# Designing a minibinder for an S26 signal peptidase

The target belongs to the S26 family of signal peptidases, and the sequence shown may be one domain of the protein. Its binding site consists mostly of loops, with some strand residues alongside. All structures and binding effects described here are calculated, not measured.

Target sequence: MGMLDAMAARVVAGATVEFKPTGSSMIPLIRSRQSVKVAPVDPSKLQVGDIVLARVHGSVYLHLVSALDVPGGRVQISNNRGQVNGWTGHDRVFGICVSVDGVTRPGAEGKMRTPEGEPQDR

Starting binder, 84 residues: MKRMIVIYLNNLYWYLLQQGYPISEEKKAFLEKNRDKLQRGGYIRATSDNFDEAVAEIARIFGISKSDAKKVLKPFFLGDDDDQ

Here is the predicted structure of the unmutated complex.
Amino acid sequence: MGMLDAMAARVVAGATVEFKPTGSSMIPLIRSRQSVKVAPVDPSKLQVGDIVLARVHGSVYLHLVSALDVPGGRVQISNNRGQVNGWTGHDRVFGICVSVDGVTRPGAEGKMRTPEGEPQDR
Amino acid sequence: MKRMIVIYLNNLYWYLLQQGYPISEEKKAFLEKNRDKLQRGGYIRATSDNFDEAVAEIARIFGISKSDAKKVLKPFFLGDDDDQ
């Protein structure tokens, strides 16, 4: 059971998580052991370039949205090394990266999922 | 096979700001006004064959020097190889 699978489970349950991923697939946007914050996402608001926590073909990745299939409710997930992981449905996109080392990713807050329309806590 | 890197403009802009590269105030205002367009999938494709062209395009889009644009592009294109 990998770290990303554990974080995905927490995010699916509604938590915002903070952790230090490993690997080089997202360099330089996320370097190994930088602290990332990942919050539950509304997949209908995703745009190309967002960094998401998503399951593709059974594996969980913290990677880029590289294409959108709006009518099909699917997104293409790719790393930052030029390789495509594949297409996945909105129900398998769990979270969005909202900051790296405390530096806010612009626009990510507006894509966060909020329960039943209540205002997001500060 | 040559490695192709797709670099989304919204991520380039965020990275430039995060790293403190000097974007002119005029260009910054334009980019902020057009942030939704950046988010909607503008990108640069970089390979070993077009590296200098990609550097020039980054410099033009963000209003930074070619020297700075090269520094920005290098880590996106750099794999796990030694950077000596």

Initially, the binder's first helix lies against target L29, G49 and V100–P106. Its second helix reaches target Q47, D50 and P106, and its fourth meets P28, L29 and R81. Each variant is built from, and compared with, the incumbent, meaning the best design so far. Substitutions always refer to the binder.

## The fourth helix and its loop

L78K, in the fourth helix, leaves predicted affinity about level. Leucine and lysine both only graze target R81, so the added charge has little to act on, and the starting design stays.

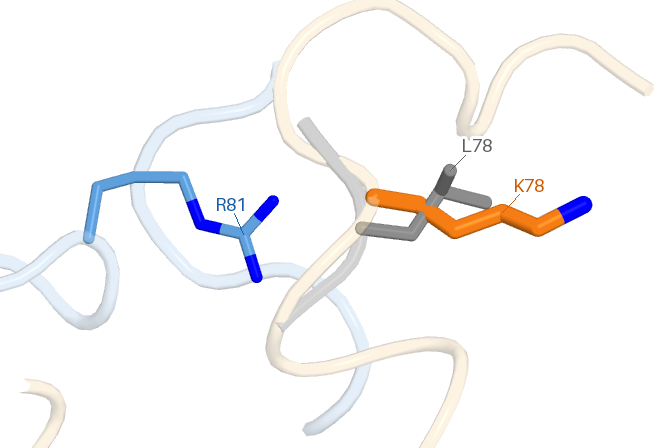
L78K near target R81, with the old side chain in gray, the new in orange and the target in blue. Only one of the repeated predictions is pictured each time, with dashes for its possible hydrogen bonds; only those that persist from model to model count as bonds in the text.

G79K, in the following loop, is computed to be neutral as well and is not kept. Like the glycine, the lysine merely brushes target R81.

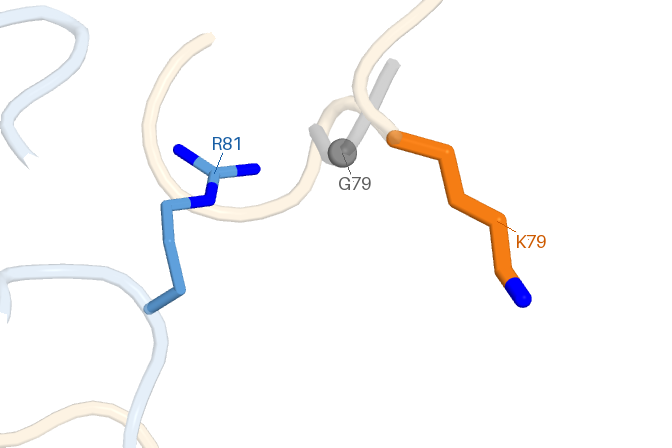
G79K beside target R81.

With L78R and G79L together, predicted binding is again much the same. Binder L79 now rests against target R81 while R78 stays marginal, but this extra contact does not displace the incumbent.

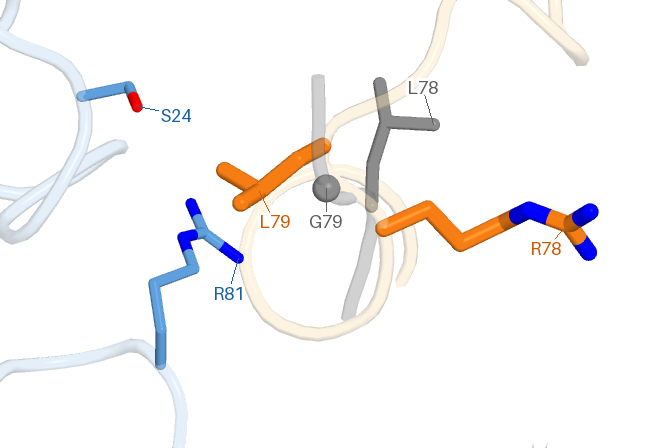
L78R and G79L with target S24 and R81.

## The central helical contacts

R35I, in the second helix, is predicted to bind better and becomes the incumbent. Both side chains contact target P106, but compact, nonpolar isoleucine plausibly suits a proline ring better than flexible, charged arginine. Binder Y13 also reaches P106, and binder N10 gains a hydrogen bond to the target G49 backbone, although binder P75 loses its backbone bond to target R81.

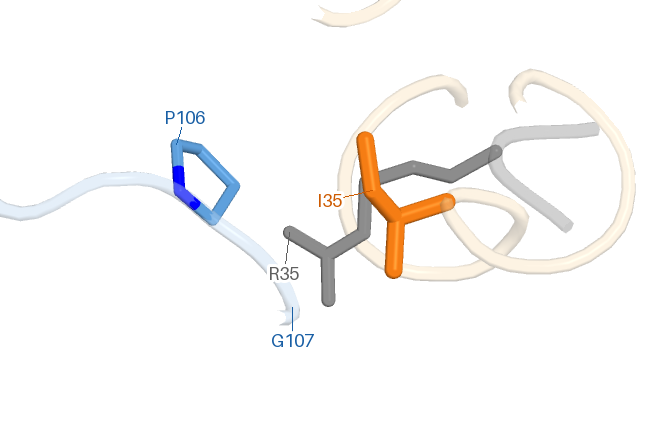
R35I with target P106 and G107.

Predicted affinity falls with Y15A, which is discarded. This first-helix tyrosine lies against target P28, whereas alanine makes no lasting contact. The loss of aromatic stacking against proline is the likely cost.

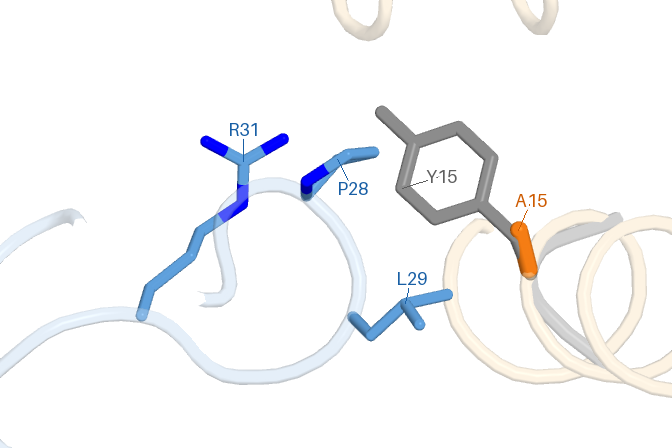
Y15A with target P28, L29 and R31.

The combination of Q18N, F76L and D80E is a poorer predicted binder and is dropped. In the first helix, the shorter N18 still touches target V103 but loses the hydrogen bond to target Q34. Binder L76 keeps its backbone bond to target R81 but trades P28 and L29 for I27, which binder residue 80 no longer contacts. The whole binder also shifts, so no single substitution can be blamed.

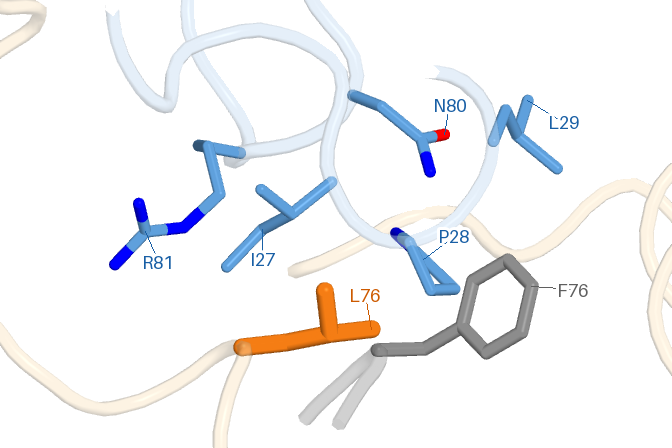
F76L with target I27, P28, L29, N80 and R81.

N11Y, I35R and P75S together are predicted to bind far worse, and the incumbent stands. The variant has no reliable binding geometry, so its contacts cannot be read. In the incumbent, N11 touches target L29 and hydrogen-bonds to R105 and the G49 backbone. A bulky tyrosine may not fit there, but the other substitutions also alter contact residues, facing target P106 and P28.

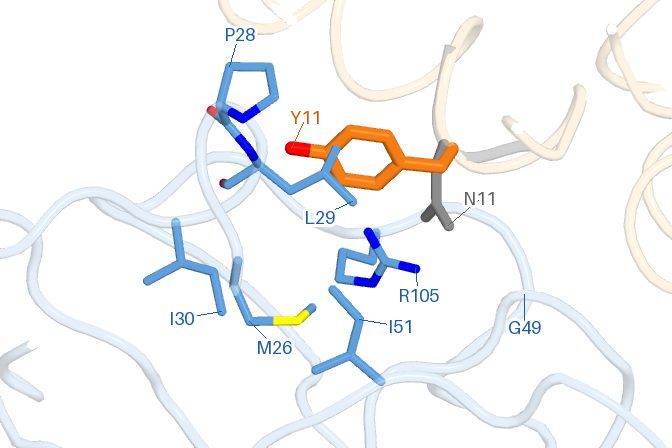
N11Y, laid onto the earlier design's pose, with target residues including L29, G49 and R105.

I35V is computed to be unfavorable, so isoleucine stays. One carbon shorter, valine loses steady contact with target P106, and the hydrogen bonds from binder N10 and Q39 to the target backbone disappear. Position 35 seems to need reach as well as nonpolar character.

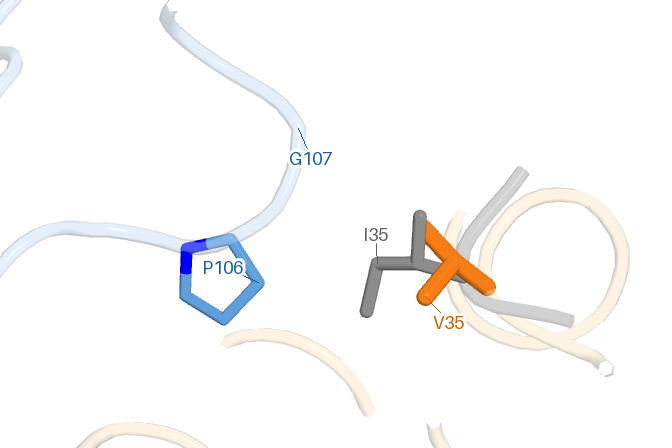
I35V with target P106 and G107.

## The flanks of the interface

Predicted affinity rises with Q19Y and P75K, and both are carried forward. Where the first-helix glutamine has no stable contact, tyrosine skims target P28, R31 and Q34. Binder K75 sits against target P28 just as proline does. The larger ring may help cover this edge, but the contacts are slight and neither substitution is tested alone.

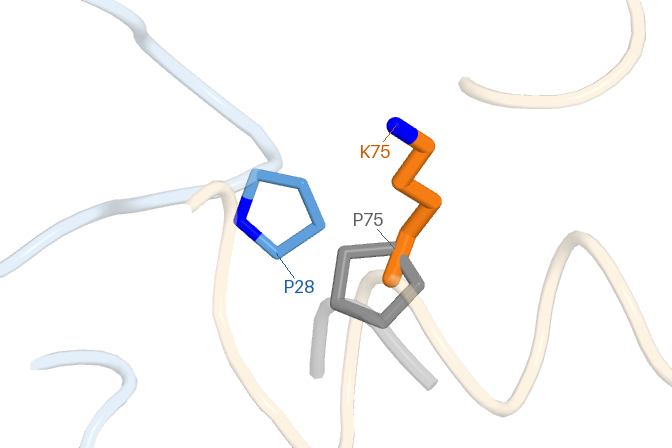
P75K beside target P28.

The variant with L17E and R40K is predicted to bind worse and is set aside. Glutamate gives up the first-helix leucine's light contact with target P106, while position 40, in the second helix, still grazes target Q47. Binder Y13 loses P106 too, and N10 loses target G49. A charge near this nonpolar patch may be unwelcome, though the two effects cannot be separated.

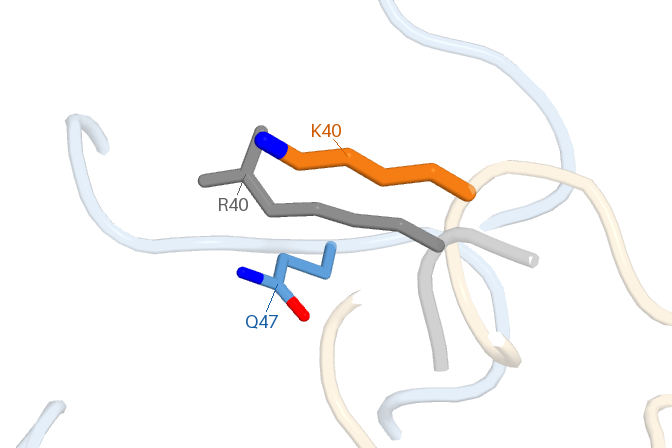
R40K beside target Q47.

V6T, Y13W and D80W yield a much poorer predicted binder, leaving the incumbent in place. Position 6, in the binder's strand, remains marginal to target N80. Binder W13 loses the tyrosine's contact with target P106, and W80 replaces a salt bridge to target R31 with a glancing touch on I27. Binder N10 and Q39 also lose backbone hydrogen bonds to the target. Any of these losses could contribute.

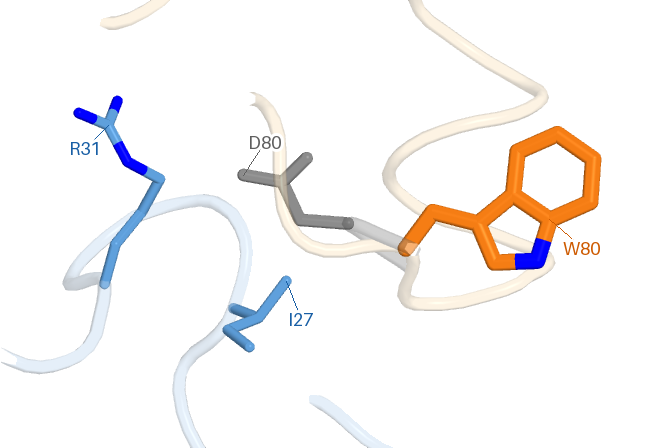
D80W with target I27 and R31.

V6P, Q18F and K75A together are computed to be favorable, making a new incumbent. Binder F18 spans target D101 and V103, where glutamine reaches only V103. Binder A75 keeps contact with target P28, and P6 just brushes target N80 and G82. Elsewhere, binder I5, Y8 and W14 gain contact with target R81, L64 and V103, respectively. An aromatic ring against valine is a plausible benefit, but the credit belongs to the set.

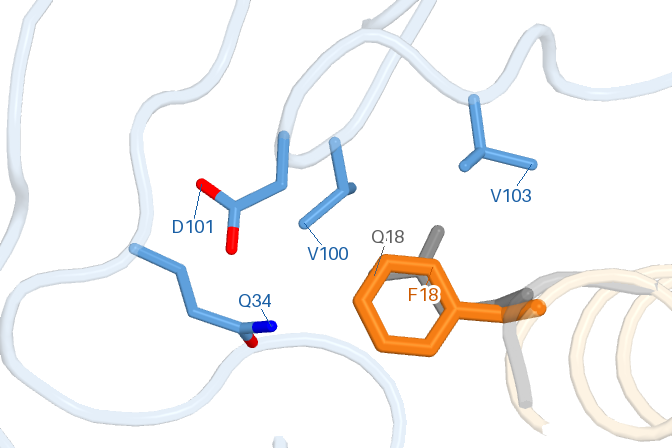
Q18F with target Q34, V100, D101 and V103.

## The binder's tail and the target's loops

With F77L and D80I, predicted affinity falls, and neither is retained. Fourth-helix residue 77 loses its backbone hydrogen bond to target R81, and residue 80 exchanges a faint contact with target R31 for a closer one with R81. Binder R3 and L78 gain hydrogen bonds to R81, so the contacts do not clearly explain the decline.

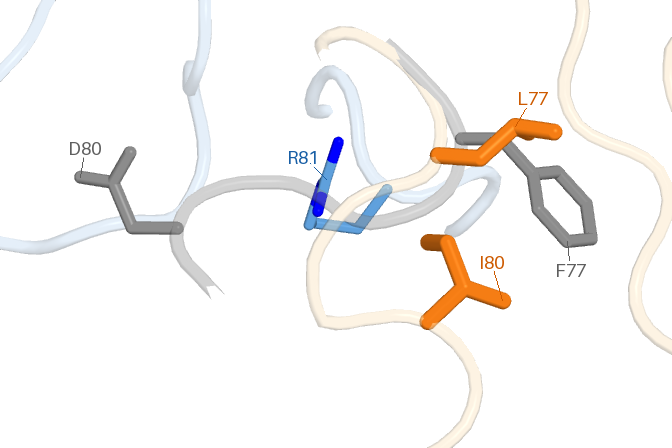
D80I and F77L near target R81, with the old binder laid onto the new pose.

D82E makes little difference to predicted binding and is not adopted. Neither acidic side chain in the binder's tail engages the target consistently.

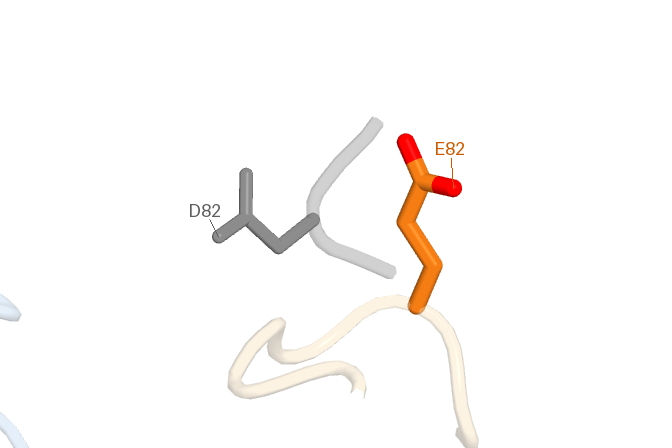
D82E, with the old binder laid onto the new pose and no target residue close enough to draw.

W14Y is about as good a predicted binder as the incumbent, which keeps its place. Tyrosine preserves this first-helix position's contacts with target L29, V100, R105 and P106. It loses V103 but hydrogen-bonds to the L29 backbone instead, suggesting that either aromatic residue can fill this pocket.

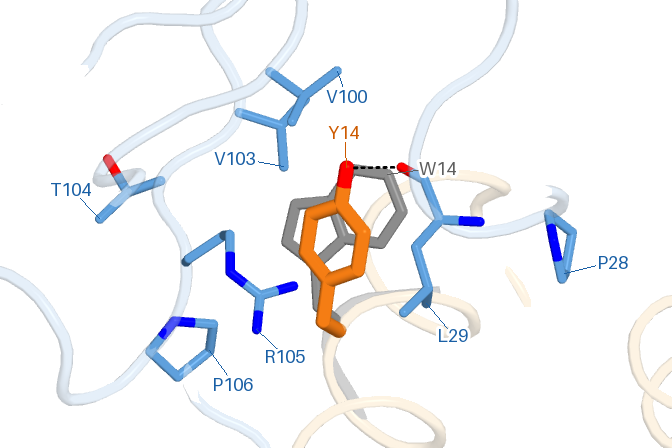
W14Y among target P28, L29, V100 and V103–P106.

G79D is predicted to bind worse and is rejected. Glycine only skims target I27 and R81, whereas aspartate forms a salt bridge with target R31. However, binder F77 loses its backbone hydrogen bond to target R81. Since lysine is tolerated here in the starting design, the cost may come from the new salt bridge repositioning the loop rather than from losing glycine.

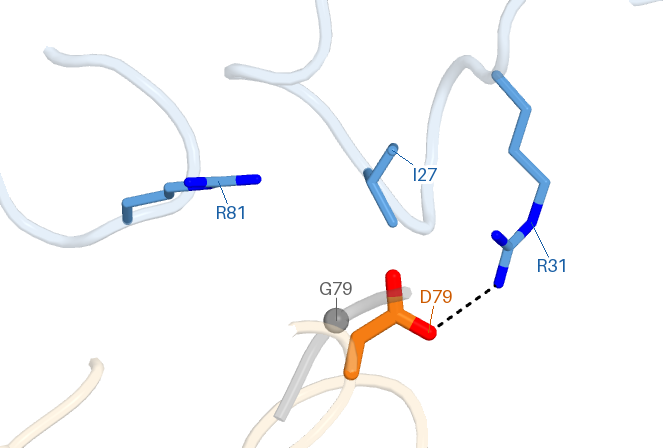
G79D with target I27, R31 and R81.

## The assembled interface

The best design overall differs from the start by V6P, Q18F, Q19Y, R35I and P75A. It is a far better predicted binder, with a confidently modelled interface.

Final binder: MKRMIPIYLNNLYWYLLFYGYPISEEKKAFLEKNIDKLQRGGYIRATSDNFDEAVAEIARIFGISKSDAKKVLKAFFLGDDDDQ

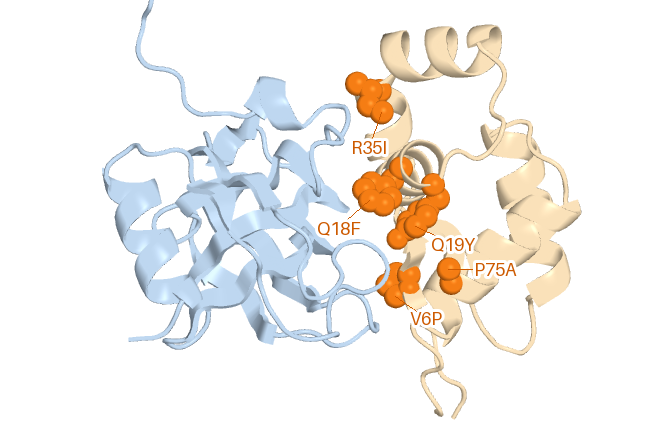
The final complex, with the target in pale blue, the binder in pale orange and side chains that differ from the start as orange spheres.

The predictions favor nonpolar cover for the target's prolines: isoleucine at binder position 35 against P106, and tyrosine at 15 against P28. Position 14 accepts tryptophan or tyrosine between target L29 and the V100–P106 loop. Binder Y13, F18, Y19 and F76 extend this aromatic surface, although none is tested alone. Position 75 keeps contact with target P28 as proline, lysine or alanine.

Polar contacts appear to hold that surface in place. Binder N10, N11 and Q39 use their amides around target Q47–D50, Y19 hydrogen-bonds to target R31, and the backbones of F76 and F77 bond to target R81. Several poorer predicted binders lose the link from N10 to target G49.

The predictions argue against trimming positions 15 or 35, keeping arginine at 35, or placing aspartate at 79. Bulk at 11 and charge at 17 are suspect only from combined substitutions. The changes tried at 78 and 82 bring no predicted gain, and a new tail contact is best judged alongside the hydrogen bonds it displaces.